# A nanobody against a HIT family protein

The target is a HIT family protein from Alphaproteobacteria.

Target sequence: MTDTAQFTLHPRLAADCEVVMDLPISRLLLIRDARYPWIILVPRHPHLKELHQLNESDYRELAGEIKIASQLMAELFKADKVNVGALGNLVPQLHIHVIARNIGDAAWPGPVWGQGEAEAYDAGELEKRSQRIRDAFTKIYSTS

Starting nanobody, numbered sequentially along the chain: EVQLVESGGGLVQAGGSLRLSCVASGIIDDSDAMAWYRQPPGNERDWVATIYFKYINYADSVKGRFTVSRDNAKNTLYLQMNSLEPEDTATYYCWDLDDDIWGQGTLVTVSS

The two are predicted to dock like this:
């Protein structure tokens, strides 16, 4: 009766991303692509595939996490635009992209999905960006 | 355009208390993440506290001594500072994440 399955991050997300921290609902990830400041929110619900499967309370909390993520990414990276999307055709686990975009970035003005090849971060730069993002979110959402 | 005005700063003896206020010119509510920062003389601006809905967080250096709160009916953010130490001497700034707007600051001086 009670679902005791644990949340497990999909292997493709685990391989492609650095785990930054956990928010109230989501695991916050930073994708390994230096072309864009690109985070992903993965709600920590086992078997969750679609936004409409969340109960109202969790949906509202997730909406708050997306709004805060958009604001922080815009501020941290001086974004001209923030792109938000959920595309689950290849990775069915629900995951929401939040991407800081600047005029003239690699895919501008198009979406980043399916465009070009991921660019590896220079040594130490992934961790530095991860820490900047973590510091910003921690000021709003505490783990304590 | 929202403006923020801090007040309540002043000179206080170590161990004393002050309450700072930050009045917003526009309507604020719980969905606005707001924060206090402080800038000690000759130093960079340091984070002090953030409030967003039920999420309230403090820098380690002020935990247990400072309390952030807000009164949405008055469009006001507060910082209650207790057990003040000389190291708390700084200009205190209010910040609104949504608009990326800072107040002008209010000076707090804690004397030994």
């Amino acid at each position: 009766m009670t679902d005791t399955a644990q949340f497990t991050l999909h292997p493709r997300l685990a391989a492609d991303c650095e785990v930054v921290m956990d928010l109230p609902i989501s695991r916050l990830l930073l994708i390994r692509d230096a072309r864009y400041p690109w985070i992903i929110l993965v709600p920590r619900h086992p078997h969750l595939k679609e936004l409409h499967q969340l109960n109202e309370s969790d949906y509202r909390e997730l909406a708050g996490e997306i709004k805060i993520a958009s604001q922080l990414m815009a501020e941290l990276f001086k974004a001209d635009k923030v792109n938000v999307g959920a595309l689950g055709n290849l990775v069915p686990q629900l995951h929401i992209h939040v991407i800081a975009r600047n005029i003239g970035d690699a895919a501008w003005p198009g979406p980043v999905w399916g465009q070009g090849e991921a660019e590896a971060y220079d040594a130490g730069e992934l961790e530095k960006r991860s820490q900047r993002i973590r510091d910003a979110f921690t000021k709003i959402y505490s783990t304590s | 355009e929202v403006q923020l005005v801090e007040s309540g700063g002043g000179l206080v003896q170590a161990g004393g208390s002050l309450r700072l206020s930050c009045v917003a010119s526009g309507i604020i509510d719980d969905s606005d993440a707001m924060a206090w920062y402080r800038q000690p003389p000759g130093n960079e601006r340091d984070w002090v506290a953030t409030i967003y809905f039920k999420y309230i967080n403090y820098a380690d250096s002020v935990k247990g001594r400072f309390t952030v709160s807000r009164d949405n009916a008055k469009n006001t953010l507060y910082l209650q500072m207790n057990s003040l130490e000389p190291e708390d001497t700084a200009t205190y700034y209010c910040w609104d994440l949504d608009d990326d707007i800072w107040g002008q600051g209010t000076l707090v001086t804690v004397s030994s």

All structures and changes in binding described here are computed predictions, not measurements.

## CDR1 and the target's Lys67 and Ile68

Step 1 makes the substitution Ala33Trp in the binder's CDR1, where the alanine only grazes the target's Ile68. The predicted outcome is a greatly destabilized complex. No reliable binding pose emerges, possibly because the indole ring needs more room than this site offers. The starting sequence remains the working design.

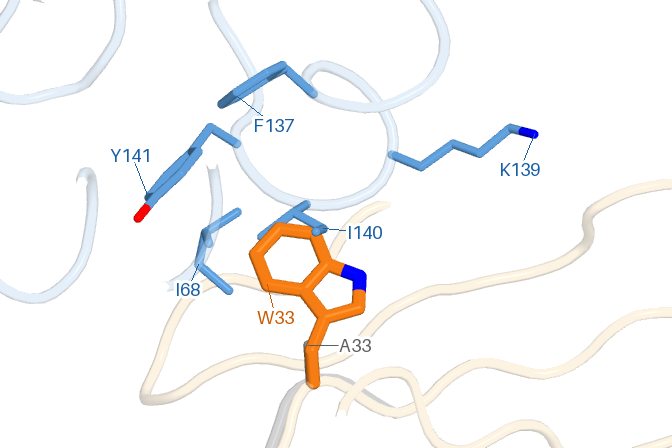
Ala33Trp laid onto the starting pose near Ile68, Lys139 and Ile140, with the old side chain gray, the new one orange and target residues blue. Only one of the repeated predictions is pictured each time, with dashes for its possible hydrogen bonds; some don't hold up in repeat predictions, and the text doesn't count them.

Step 2 tests Ser31Asp, at a CDR1 residue whose backbone hydrogen-bonds to the target's Lys67. The calculation suggests much poorer binding, and the substitution is dropped. The variant has no dependable pose, so contacts cannot explain why a carboxylate near a lysine fares so badly in this sequence.

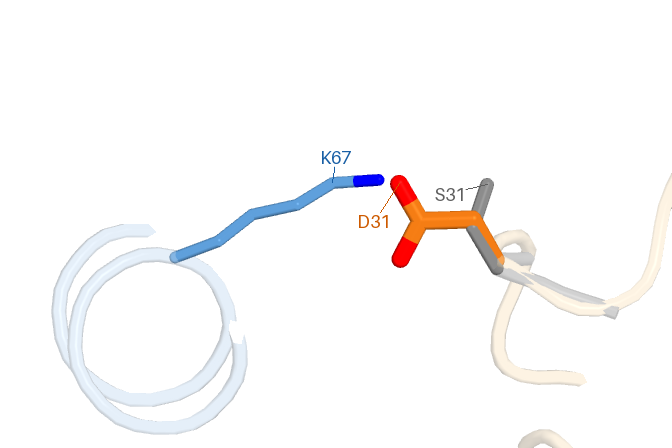
Ser31Asp laid onto the starting pose beside the target's Lys67.

Step 3 combines Ser31Leu, at the same Lys67 contact, with Thr50Val and Tyr55Trp in CDR2. Thr50 lies against the target's Lys139 and Ile140 and hydrogen-bonds to the Lys139 backbone, while Tyr55 rests on Pro24, Glu61 and Tyr141 and hydrogen-bonds to Glu61. Predicted affinity falls far below that of the working design, and the pose is uncertain. Losing the CDR2 hydroxyl groups may matter, but the three substitutions cannot be judged separately. None is kept.

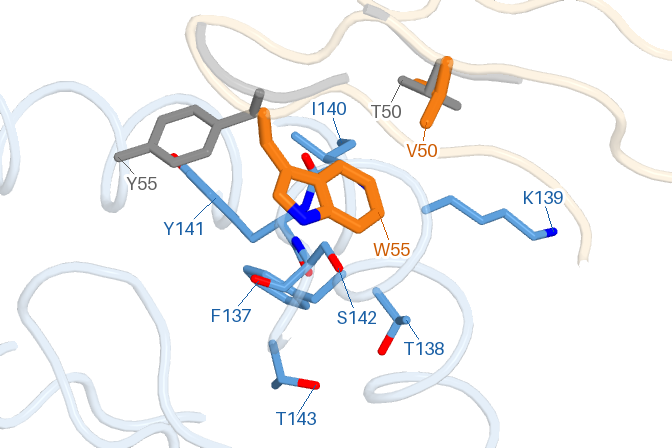
Tyr55Trp and Thr50Val laid onto the starting pose beside the target segment from Phe137 to Thr143.

## CDR3 and the target's Gln71

Step 4 introduces Leu97Asn in CDR3, where the leucine sits against the target's Gln71 and Leu72. One would expect this variant to bind much more weakly than the working design. It finds no convincing pose, probably because a small polar amide cannot replace leucine's nonpolar packing on the helix. Leu97 stays.

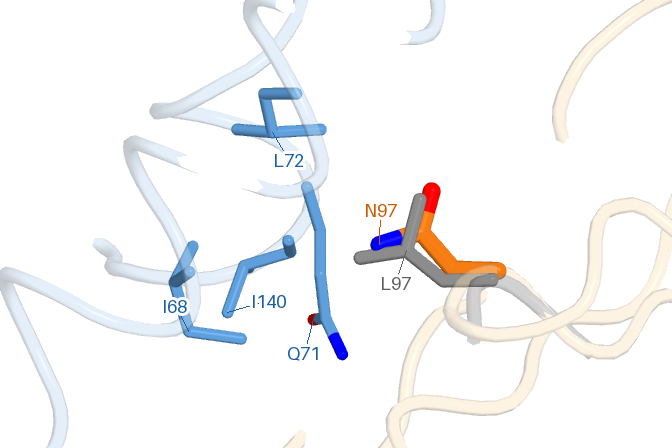
Leu97Asn laid onto the starting pose near the target's Ile68, Gln71 and Leu72.

Step 5 joins Ala33Ile, Thr50Val and Asp100Arg. Ala33 brushes the target's Ile68, Thr50 holds Lys139 and Ile140, and Asp100 in CDR3 lies close to the like-charged Glu75. Together the substitutions are predicted to destabilize the complex severely, and all are discarded. No trustworthy pose results. Any benefit from reversing the charge at position 100 could be masked by crowding at 33 or the missing hydroxyl at 50.

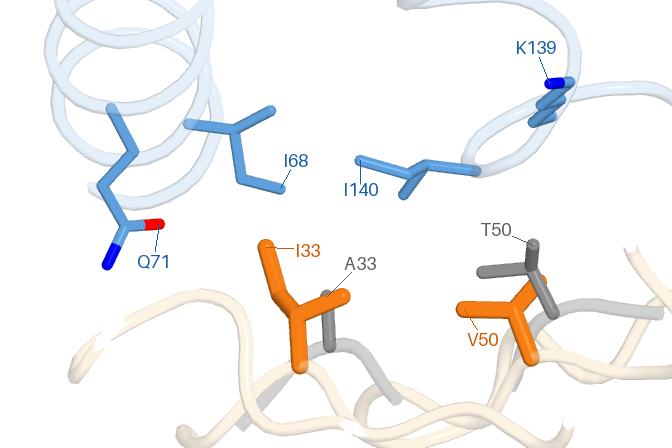
Thr50Val and Ala33Ile with the target's Ile68, Gln71, Lys139 and Ile140.

Step 6 makes Asp98Leu, replacing a CDR3 residue that forms a salt bridge with the target's Lys67 and a hydrogen bond with Gln71. Modelling suggests better binding, and the variant becomes the working design. Leucine gives up both polar bonds and leans on Gln71. A carboxylate is costly to strip of water, and the aspartate's bonds may not have repaid that cost.

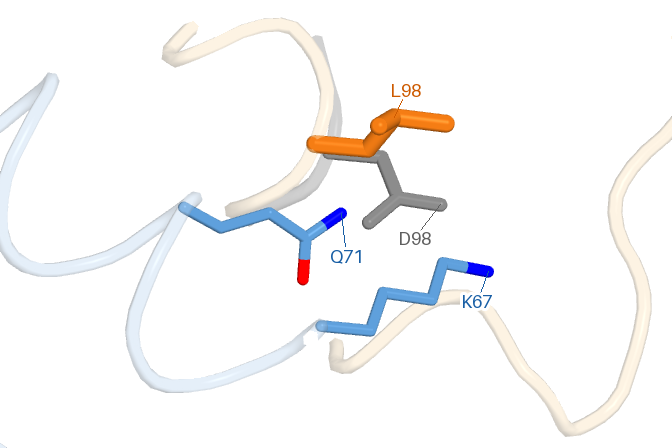
Asp98Leu with the target's Lys67 and Gln71.

## CDR2 and the target's C-terminal segment

Step 7 applies Thr50Met, Tyr52Ser and Tyr55Glu to CDR2. Thr50 contacts the target's Lys139 and Ile140, Tyr52 nestles against Ile68, Ile140 and Tyr141, and Tyr55 spans Pro24, Glu61 and Tyr141. Computed affinity drops steeply relative to the working design, which is retained. The variant has no settled pose. Removing two aromatic rings and placing an acid near Glu61 are plausible causes, though neither is tested alone here.

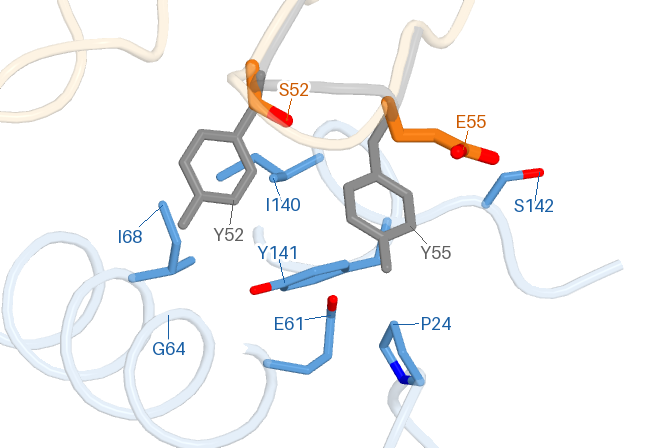
Tyr55Glu and Tyr52Ser laid onto the earlier pose near the target's Pro24, Glu61, Ile68, Ile140 and Tyr141.

Step 8 combines Ser31Thr, Tyr52Phe and Tyr55Arg. In the working design Ser31 only skims the target's Lys67, while the two tyrosines share Tyr141 and reach to Ile68 and Glu61, respectively. One would expect far weaker binding from this variant, and it is set aside. Its pose is unreliable. Tyr55Arg is the largest chemical change, but the two conservative substitutions cannot be assumed harmless.

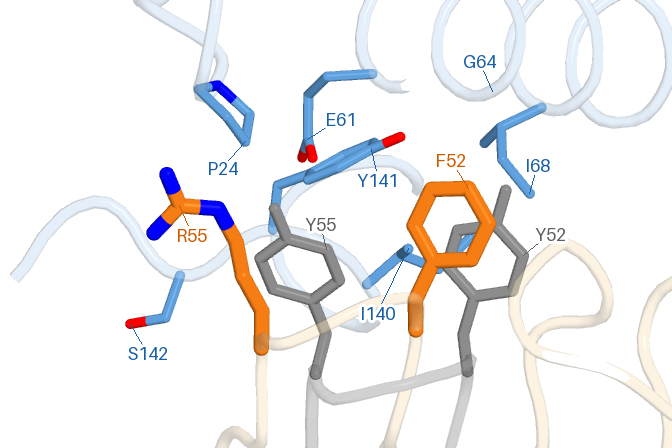
Tyr52Phe and Tyr55Arg with the target's Pro24, Glu61, Ile68, Ile140 and Tyr141.

Step 9 brings together Tyr55Asp, Asn57Leu and Leu97Ile. Tyr55 covers the target's Pro24, Glu61 and Tyr141, and Leu97 covers Gln71 and Leu72. Asn57, in CDR2, touches Lys139 and Ser142 and hydrogen-bonds to Ser142 and the Ile140 backbone. The predicted outcome is a far less stable complex, so none is carried forward. No credible pose is found, perhaps because three separate contact sites are disturbed at once.

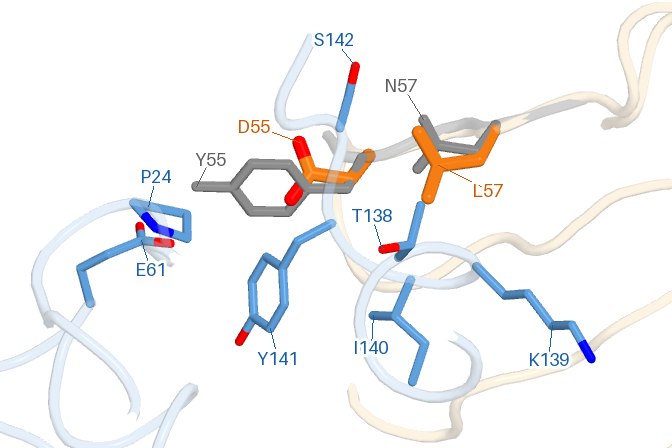
Asn57Leu and Tyr55Asp laid onto the earlier pose near the target's Pro24, Glu61 and Lys139 to Ser142.

## The target helix from Arg60 to Glu75

Step 10 makes Ser31Asp, Phe53Arg and Leu98Asn. Ser31 lightly touches the target's Lys67, Phe53 in CDR2 has no consistent target contact, and Leu98 rests on Gln71. The calculation suggests improved binding, and all three enter the working design.

Asn98 hydrogen-bonds to Gln71, possibly restoring a polar partner without the burden of a charge. Asp31 still only grazes Lys67, Arg53 brushes Arg60, Glu61 and Gly64, and the binder's Asn57 gains a hydrogen bond to the target's Thr143 backbone. No single substitution can take the credit. Ser31Asp, so unfavorable in step 2, is at least tolerated in this new context.

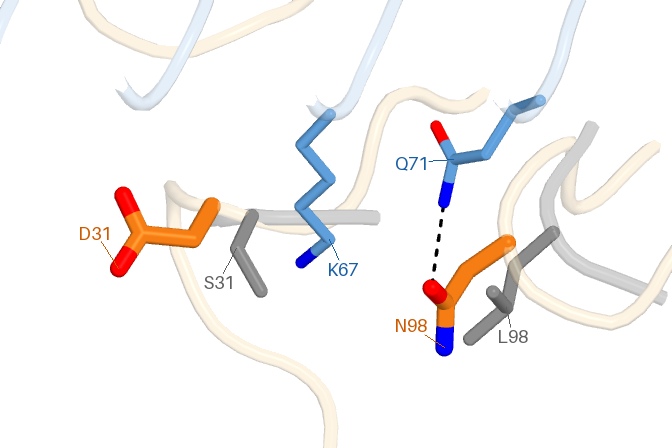
Leu98Asn and Ser31Asp with the target's Lys67 and Gln71.

Step 11 tests Asp100Ser, at the CDR3 aspartate close to the target's Glu75. Predicted affinity rises above that of the working design, and the serine is adopted. It hydrogen-bonds to Glu75. The likely reason for the gain is that a neutral donor both removes the repulsion between two carboxylates and gives the glutamate a partner.

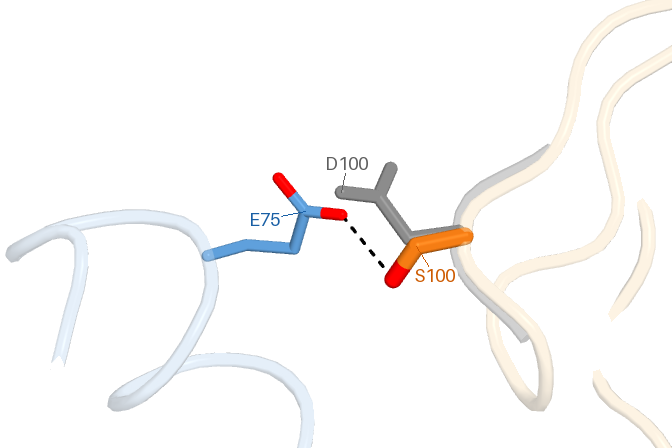
Asp100Ser with the target's Glu75.

## CDR2 between the helix and the C-terminal segment

Step 12 introduces Asn57Tyr. The asparagine now lies against the target's Lys139 and Ser142 and hydrogen-bonds to the backbone of Ile140 and Thr143. One would expect the variant to bind much less tightly, and Asn57 is kept. No clear pose emerges. A rigid ring probably cannot reproduce the close backbone bonding of a short amide.

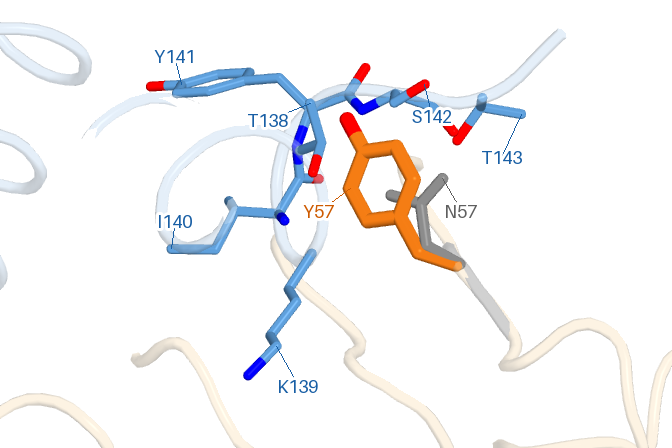
Asn57Tyr laid onto the earlier pose beside the target segment from Thr138 to Thr143.

Step 13 makes Tyr52Leu, replacing the ring that sits against the target's Ile68, Ile140 and Tyr141. The substitution is predicted to destabilize the complex and is not retained. Leucine touches the same three residues, but presumably fills the space between them less completely. Elsewhere on the binder, Arg53 gains a salt bridge to Glu61, and Asn57 trades its bond to the Thr143 backbone for one to Ser142.

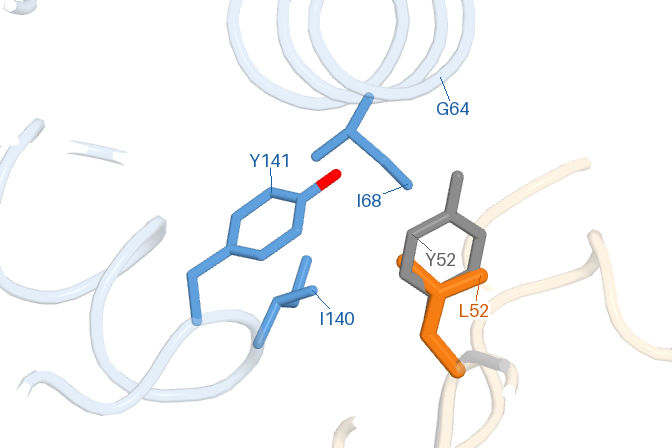
Tyr52Leu with the target's Gly64, Ile68, Ile140 and Tyr141.

Step 14 tests Asn57Arg, again replacing the amide bonded to the target's Ile140 and Thr143 backbone. Modelling suggests poorer binding, so the working design stands. Arg57 lies along Lys139, Ile140 and Ser142 and hydrogen-bonds to the Thr138 backbone, while the binder's Arg53 gains a bond to the backbone of the target's Arg60. These apparently do not replace the asparagine's bonds, which again points to a need for a compact polar side chain.

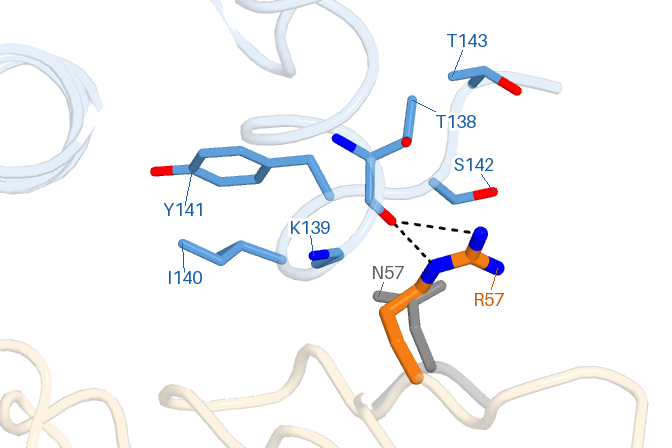
Asn57Arg with the target segment from Thr138 to Thr143.

Step 15 makes Arg53Ile, at an arginine that in the working design lies near the target's like-charged Arg60. Computed affinity decreases, and the arginine stays. Ile53 makes no lasting target contact, although the binder's Lys54 gains a salt bridge to Glu61. The contacts do not explain the loss, since an apparent repulsion has been removed.

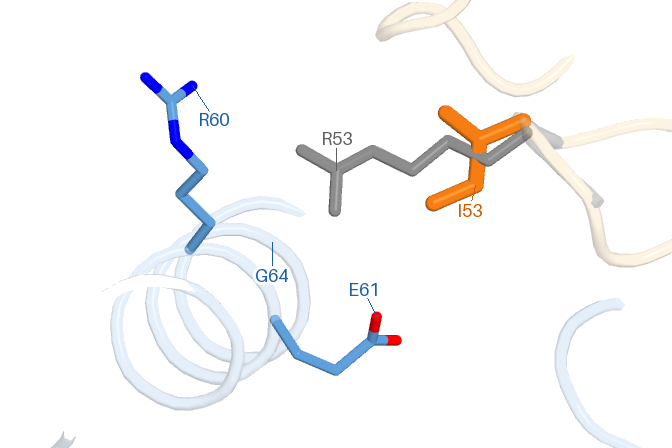
Arg53Ile with the target's Arg60, Glu61 and Gly64.

Step 16 tries Arg53Tyr at the same position beside the target's Arg60. One would expect this variant to bind more weakly than the working design, and it is dropped. Tyr53 both stacks against Arg60 and hydrogen-bonds to it, while the binder's Asn57 loses its bond to the Thr143 backbone. Since isoleucine also falls short, arginine's charge may be useful near the target's Glu61, though the working design shows no steady salt bridge between them.

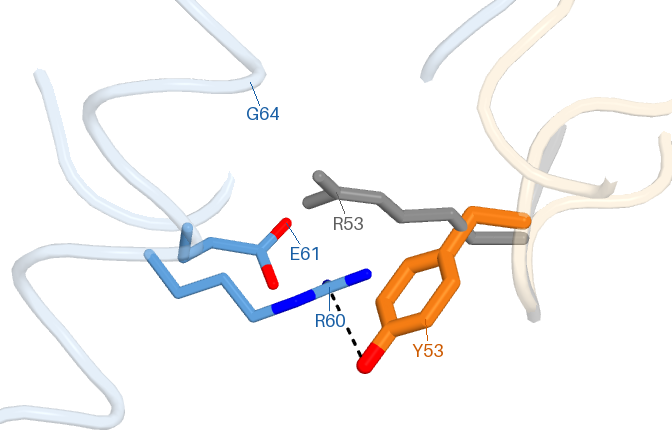
Arg53Tyr with the target's Arg60, Glu61 and Gly64.

Step 17 introduces Tyr52Ile, where the tyrosine bridges the target's Ile68, Ile140 and Tyr141. The predicted outcome is a strongly destabilized complex, and Tyr52 is kept. Isoleucine reaches only Ile68. The binder's Arg53 gains a salt bridge to Glu61, and Asn57 loses its bond to the Thr143 backbone. Branching close to the main chain may keep isoleucine from spanning the site as leucine does.

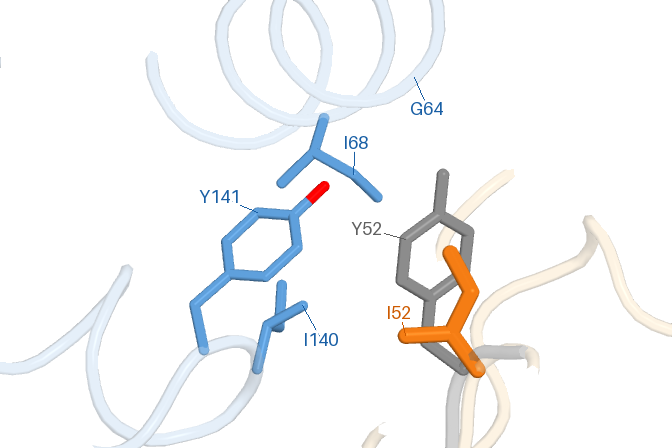
Tyr52Ile with the target's Gly64, Ile68, Ile140 and Tyr141.

Step 18 places Tyr52Asp against the same three target residues. The calculation suggests far poorer binding, and the working design is unchanged. No reliable pose remains. A short, charged side chain probably leaves this hydrophobic site unfilled and is costly to bury there.

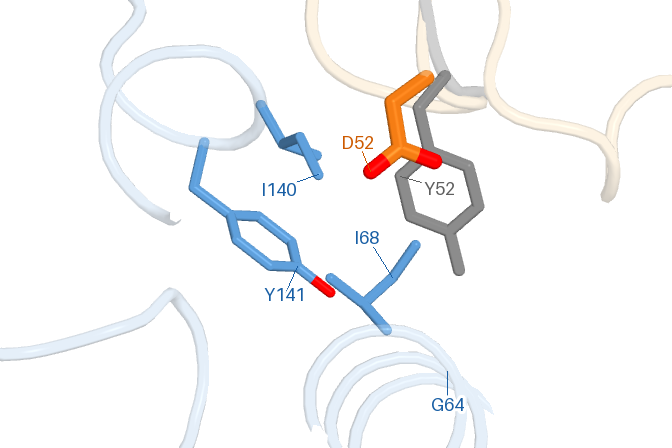
Tyr52Asp laid onto the earlier pose near the target's Gly64, Ile68, Ile140 and Tyr141.

## The interface as a whole

The best design is the one reached in step 11, which differs from the start by Ser31Asp, Phe53Arg, Asp98Asn and Asp100Ser. It is predicted to bind far better than the starting nanobody, and its interface is modelled with confidence.

Final sequence: EVQLVESGGGLVQAGGSLRLSCVASGIIDDDDAMAWYRQPPGNERDWVATIYRKYINYADSVKGRFTVSRDNAKNTLYLQMNSLEPEDTATYYCWDLNDSIWGQGTLVTVSS

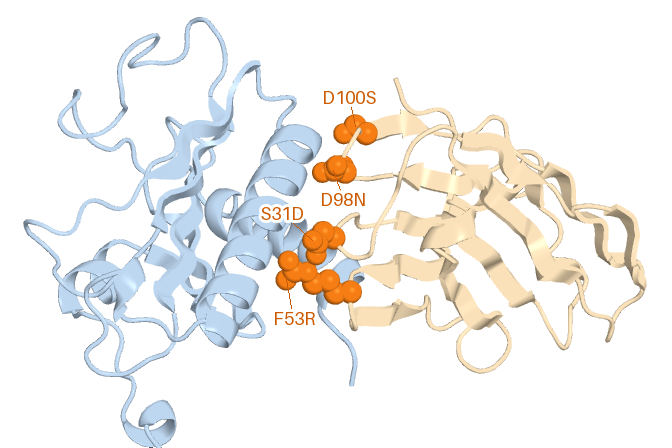
The final complex, with the target pale blue, the binder pale orange and the side chains that differ from the start as orange spheres.

On the binder's CDR2, the predictions favor a large hydrophobic ring at position 52, where tyrosine links the target's Ile68 to Ile140 and Tyr141. They favor a compact amide at 57 for backbone hydrogen bonds, and arginine over isoleucine or tyrosine at 53, for reasons that remain unclear. Thr50 and Tyr55 each combine packing with a hydrogen bond and seem worth preserving, although they are altered only alongside other residues. The binder's framework Trp47 adds packing on the target's Lys139.

On CDR3, the predictions favor leucine at 97 against the target's Gln71 and Leu72, with the binder's Trp95 resting on Glu75. Small, neutral hydrogen-bonding side chains suit the neighboring positions: asparagine at 98 for Gln71 and serine at 100 for Glu75.

The predictions weigh against acidic residues at binder positions 98 and 100, great bulk at 33, large side chains at 57, asparagine at 97, and aliphatic or acidic replacements for Tyr52. They also caution against trading established packing or backbone hydrogen bonds for a new salt bridge.